# Substitutions in a nanobody directed at a bacterial RNase H domain

The starting design was a 123-residue nanobody (VHH) set against a helix and neighbouring loops of a bacterial RNase H type-1 domain-containing protein. All structures and outcomes described here were computed, and none was tested experimentally.

Target sequence: MKLITFTDGGSRNNPGPAAIGVIIKNETGKTLAAYGEYIGTETNNTAEYMAVISALKKARELGADTVECYMDSLLVVEQMNRRWKVKEPHLQKLFVQTWNAAAQFKKATFTHVRREKNKEADAQVNKTLDRRH

Starting nanobody: QVQLVESGGALVQPGGSLRLSCAASGFEIKEVNVRWYRQAPGKEREWVAGISKKPSYQSYEDSVKGRFTISRDDARNTVYLQMNSLKPEDTAVYYCAAVMMSIDFFVVFYRYWGQGTQVTVSS

Here is the predicted structure of the unmutated complex.
Amino acid sequence: MKLITFTDGGSRNNPGPAAIGVIIKNETGKTLAAYGEYIGTETNNTAEYMAVISALKKARELGADTVECYMDSLLVVEQMNRRWKVKEPHLQKLFVQTWNAAAQFKKATFTHVRREKNKEADAQVNKTLDRRH
Amino acid sequence: QVQLVESGGALVQPGGSLRLSCAASGFEIKEVNVRWYRQAPGKEREWVAGISKKPSYQSYEDSVKGRFTISRDDARNTVYLQMNSLKPEDTAVYYCAAVMMSIDFFVVFYRYWGQGTQVTVSS
């Protein structure tokens, strides 16, 4: 089974109050999961990585053997495709976690999308952060 | 020294079964993701099956799904490939591989291969 994930992570003030947003769809476009989660005080890049990790775990629980991950984080996409090196020690830990989660799948891909194509995931982030208001 | 050693390849008749072993030394097999590949004469090496580090998930190429089972024995530091209902198309040299990460200034990946074990399915 192939699942498609859209993720977003963001913090207010960077670092600051941070949340993730996750949308998971099947091949016909049906939403199988939609959620946000407050993750404490974090940077934008940390939140973006944590969103992908959460999405991969959920996709595994839903029984996917192939996952296509979309996000509006060029940094995460380029690092996961091994086109950019991971120098920041904090991001190295998150990269390793993400890579190991991806390795559970027959195939996992990471593709950058523009913000206007990632609105559902962004809405989960904003909804989560607004509740903390 | 990091090493992977495959064993268990043999000549079998169609419909037969074999169990391949991938014994690791120099590292803990439970700490890495392991994949089996195969290479038929004149063809490119292709992925067959994989098992992730704990929590372990198994994955299979479509042509072997339901016939092959990958497993890990942490106590023996070994990964297995149980191959049932073997077909002539399964004839190949089978390799196991592990990818390790080292953090120096950057995350660096090292891929280790075993020497391979020959599986031949013939009447």

Residues are numbered sequentially along each chain, without an antibody numbering scheme. The binder's CDR3 supplied a hydrophobic surface, with Met101, Ile103, Val107 and Phe109 covering target Gln92, Phe95, Val96 and Trp99. Further along that helix, binder Asn33, Ser52, Lys53 and Tyr57 met target Asn100, Ala103 and Gln104, while the framework engaged target Lys106. Each step made one substitution in the parent sequence, meaning the best design up to that point.

## CDR3 and the margin of CDR2

In step 1, with V107L in place, the binder was predicted to fall far short of the parent sequence. Val107 had rested against target Gln92 and Phe95, whereas the variant could not be placed reliably on the target. The longer leucine may have overfilled a closely fitted space, and valine was retained.

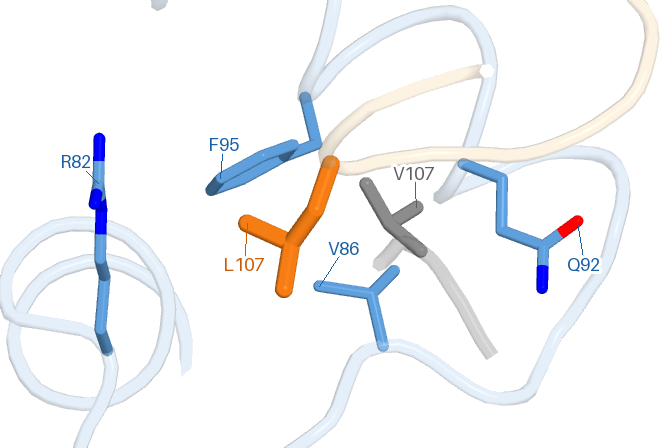
V107L, with the old side chain in gray, the new one in orange, and target Arg82, Val86, Gln92 and Phe95 in blue. In every panel, a dashed line is a polar contact in that particular model; the text counts only contacts that most of the models share.

Relative to the parent sequence, K54Y in step 2 made the modelled interaction much weaker and was discarded. Binder Lys54 had no consistent contact with the target, yet the tyrosine variant lacked a well-defined binding mode. The contacts did not explain this loss.

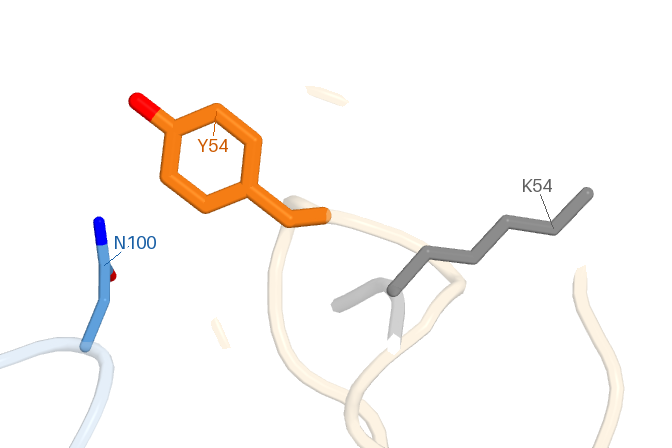
K54Y, shown with target Asn100.

Introducing F106Y in step 3 increased the predicted affinity. Binder Phe106 had lain against target Lys85 and Lys87, and tyrosine preserved both contacts while adding a hydrogen bond to Lys85. A ring with a polar tip plausibly suited these lysines, which combine hydrocarbon stems with polar groups. The variant became the parent sequence.

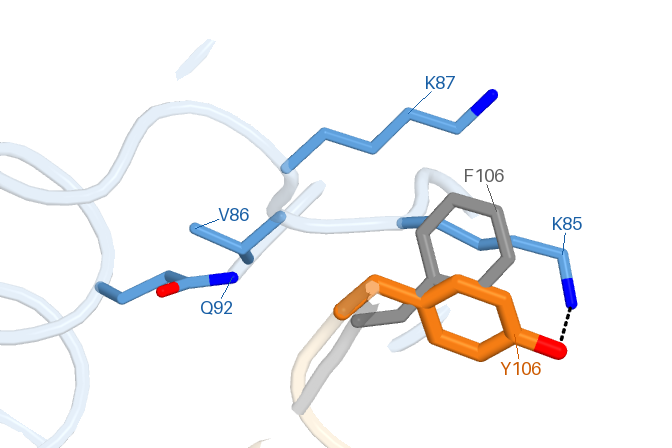
F106Y beside target Lys85, Val86, Lys87 and Gln92.

Under Y106R, in step 4, computed binding was far worse. The packing and hydrogen bond of Tyr106 gave way to a complex with no dependable arrangement. Arginine removed the ring shared by phenylalanine and tyrosine, and its positive charge was probably unwelcome beside two target lysines. Tyrosine stayed.

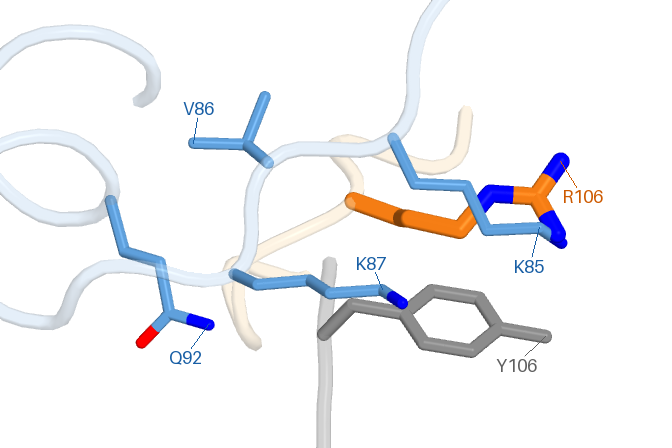
Y106R overlaid on the earlier design's pose, with target Lys85, Val86, Lys87 and Gln92.

## The CDR2 contacts and the CDR3 phenylalanines

With S52G in place, the binder of step 5 greatly underperformed the parent sequence in the prediction and was dropped. Ser52 had touched target Gln104, but the glycine variant found no convincing position. Removing the side chain may have cost that contact and loosened CDR2.

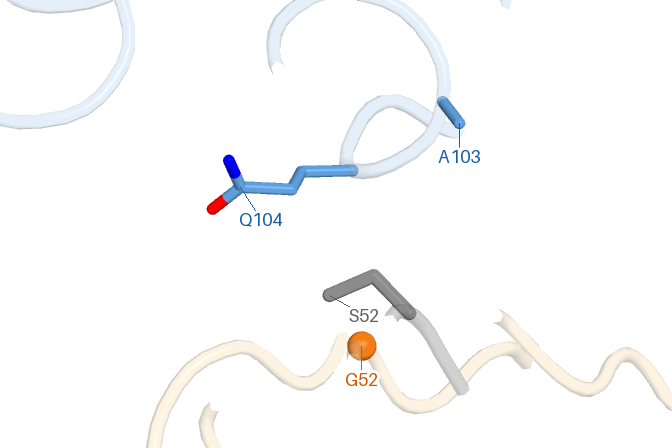
S52G next to target Ala103 and Gln104.

Compared with the parent sequence, Y57V in step 6 weakened the predicted interaction. Binder Tyr57 had reached both Arg60 and Gln104 of the target, while the shorter valine reached only Gln104. Elsewhere, binder Asp62 came close to target Asp65, bringing two negative charges together. Either change could have contributed, and tyrosine was kept.

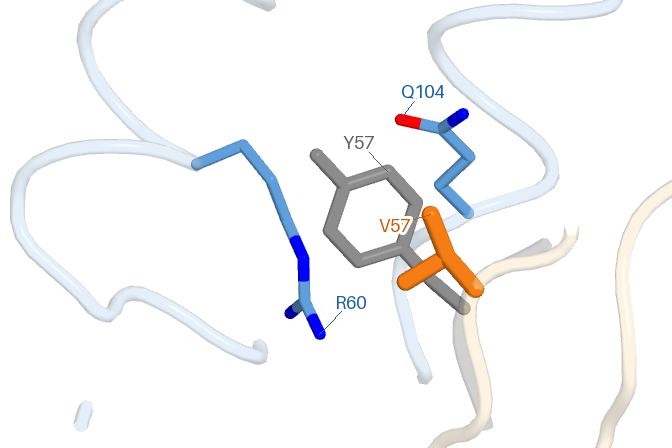
Y57V with target Arg60 and Gln104.

Introducing F105P in step 7 sharply decreased the expected affinity. The binder's Phe105 had leaned on target Lys87 and formed a backbone hydrogen bond to target Gln92, whereas the proline variant had no reliable placement. Proline lacks both an aromatic ring and a backbone amide hydrogen, and it restricts loop geometry, so several causes were possible. It was not adopted.

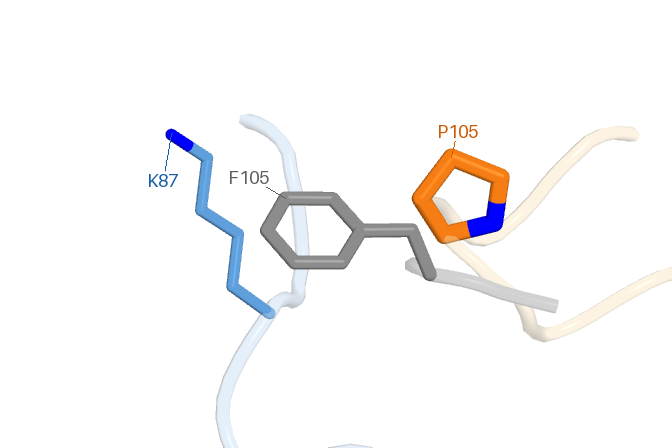
F105P beside target Lys87.

Under F109E, in step 8, modelled binding was much worse. Binder Phe109 had nestled among target Arg82, Phe95 and Trp99, and no well-defined complex emerged with glutamate. Although glutamate could in principle pair with the arginine, losing the ring and placing a charge against two aromatic residues probably outweighed any attraction. Phenylalanine remained.

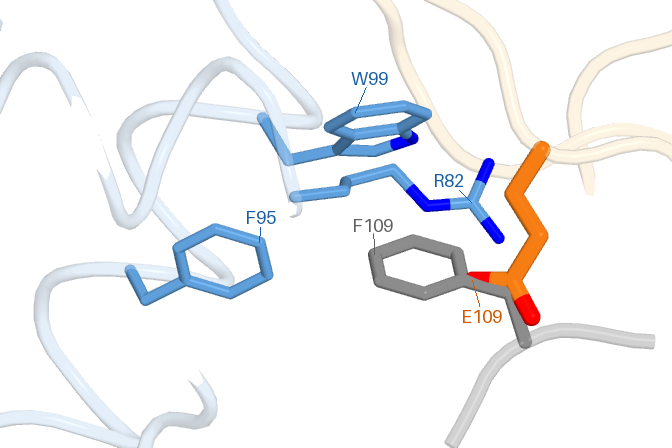
F109E overlaid on the earlier design's pose, with target Arg82, Phe95 and Trp99.

With S52N in place, the binder of step 9 was predicted to perform far below the parent sequence. Where serine had fitted against target Gln104, asparagine left the binder's position uncertain and was rejected. Polarity alone was apparently insufficient, and the larger amide may have crowded the site.

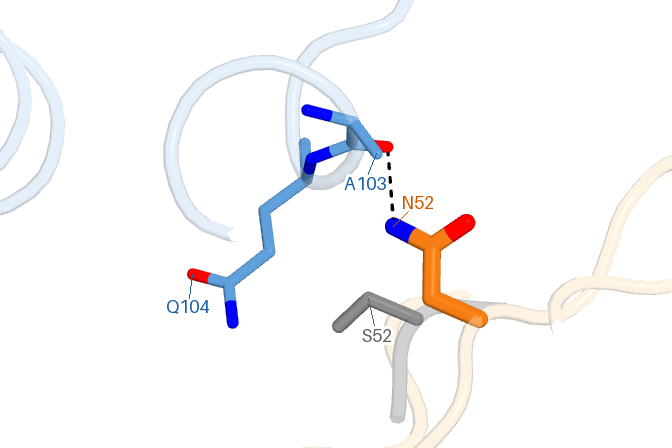
S52N next to target Ala103 and Gln104.

Relative to the parent sequence, S52D in step 10 made the computed interaction far weaker. Again, no credible arrangement replaced the one in which serine met target Gln104. Since smaller, larger neutral and larger charged residues had all fared badly, the position seemed to require something close to the size and shape of serine, which was retained.

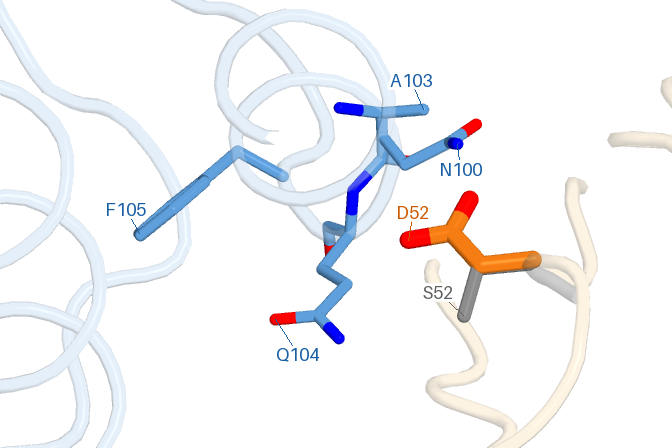
S52D overlaid on the earlier design's pose, with target Asn100, Ala103, Gln104 and Phe105.

## CDR3 along the target helix

Introducing I103L in step 11 raised the predicted affinity. Binder Ile103 had contacted only target Gln92, and leucine extended to Val96 as well. Moving the branch outward along the side chain may have improved hydrophobic packing enough to offset the accompanying loss of the backbone hydrogen bond from binder Phe105 to target Gln92. I103L joined F106Y in the parent sequence.

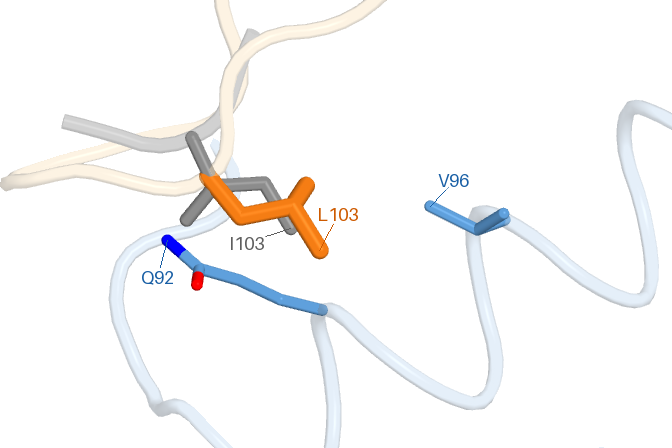
I103L against target Gln92 and Val96.

Under M101L, in step 12, computed binding was better, and the substitution was carried forward. Methionine and leucine both lay against target Val96 and Trp99, so the contacts alone did not account for the gain. The less flexible leucine may have fitted the same surface at a lower cost in conformational freedom.

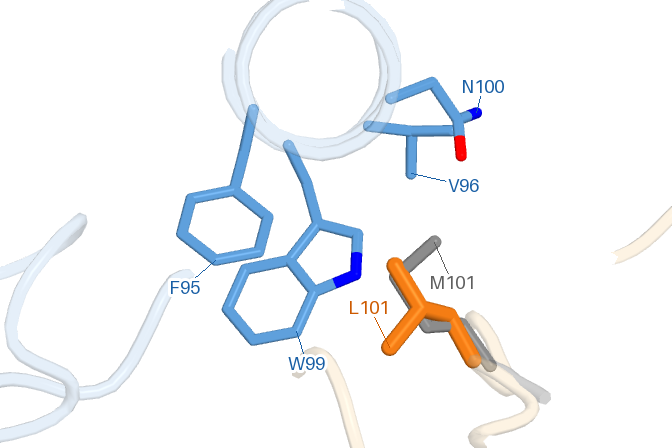
M101L with target Phe95, Val96, Trp99 and Asn100.

With V107L tried again in step 13, the modelled binder fell far behind the updated parent sequence. Val107 by then touched target Val86, Gln92 and Phe95 and shared a main-chain hydrogen bond with Val86. Leucine once more yielded no trustworthy complex, suggesting that the intervening substitutions had not made room for it. Valine stayed.

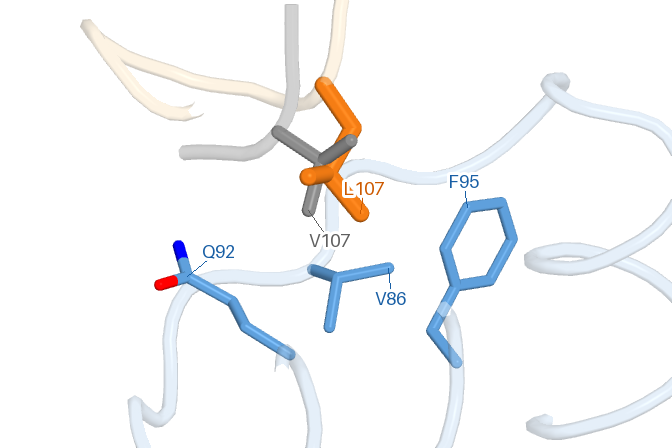
V107L among target Val86, Gln92 and Phe95.

Against the parent sequence, L101I in step 14 made the predicted interaction weaker. Binder Leu101 had spanned target Val96 and Trp99, but isoleucine kept only Trp99. Branching next to the backbone probably reduced the reach that both methionine and leucine had provided, and leucine was retained.

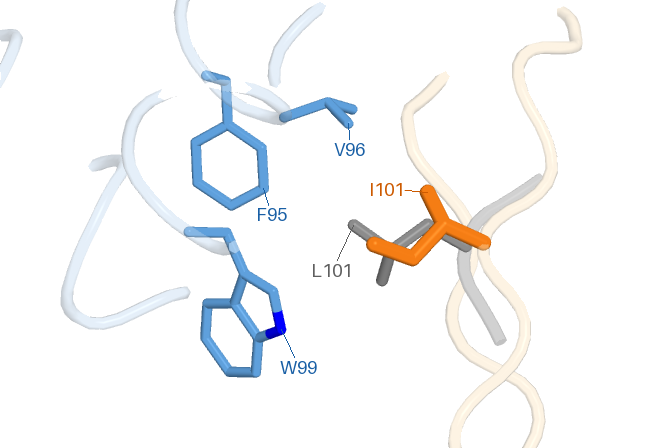
L101I with target Phe95, Val96 and Trp99.

Introducing D104G in step 15 increased the computed affinity, and the substitution was accepted. Binder residue 104 formed a backbone hydrogen bond to target Gln92 both before and after, so its contacts offered no explanation. Glycine may have eased the turn of the loop or removed a charge that had no partner on the target.

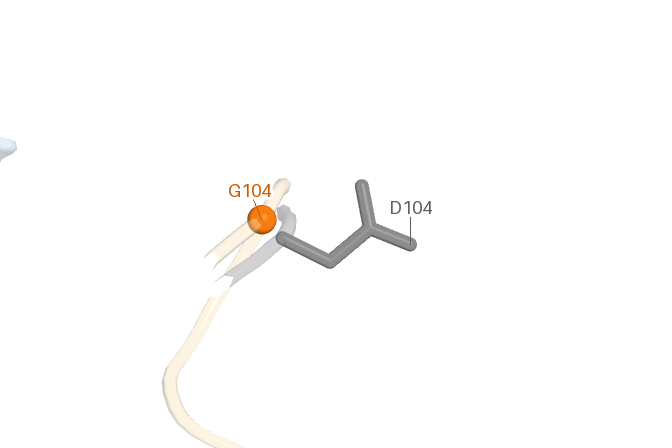
D104G, with no target residue near enough to be drawn.

## The interface as a whole

The best design combined M101L+I103L+D104G+F106Y. It was predicted to bind far better than the starting design, with a confidently modelled interface.

Final nanobody: QVQLVESGGALVQPGGSLRLSCAASGFEIKEVNVRWYRQAPGKEREWVAGISKKPSYQSYEDSVKGRFTISRDDARNTVYLQMNSLKPEDTAVYYCAAVMLSLGFYVVFYRYWGQGTQVTVSS

In this complex, binder Leu101 also reached target Phe95, and Leu103 touched only target Val96. Binder Phe105 again made its backbone hydrogen bond to target Gln92. Binder Tyr106 still lay against both target lysines, but its hydrogen bond to Lys85 was absent, leaving that explanation for step 3 tentative.

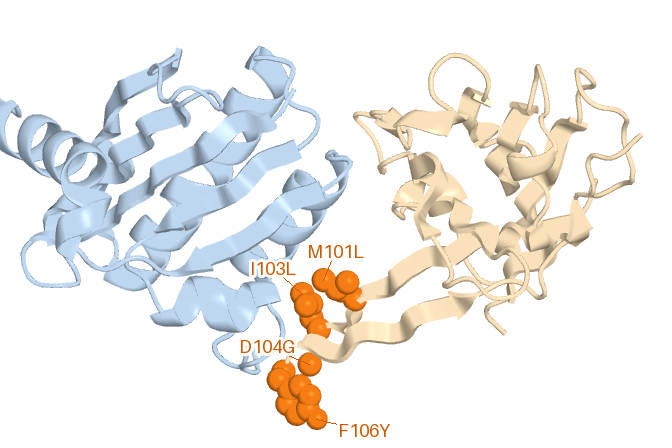
The whole final complex, with the target in pale blue, the binder in pale orange and side chains that differ from the start as orange spheres.

Overall, the predictions favored a closely fitted hydrophobic CDR3 over target Phe95, Val96 and Trp99, with leucine at binder positions 101 and 103, valine at 107 and phenylalanine at 109. They preferred glycine at 104, followed by aromatic Phe105 and Tyr106 against the target's lysine-bearing loop, with backbone hydrogen bonds to target Gln92 and Val86. In CDR2 they favored small, polar Ser52 and the long aromatic reach of Tyr57. Hydrogen bonds from binder Asn33 to target Asn100 and from binder Arg35 to the backbone of target Phe105, along with the salt bridge from binder Asp62 to target Lys106, appeared in both the starting and final models but were never probed.

The predictions disfavored positive charge at binder position 106, negative charge at 109, proline at 105, tyrosine at 54, a shorter side chain at 57 and every replacement tried at 52. They also argued against leucine at 107 and isoleucine at 101, where this target appeared to need the particular shape of a side chain as well as its hydrophobicity.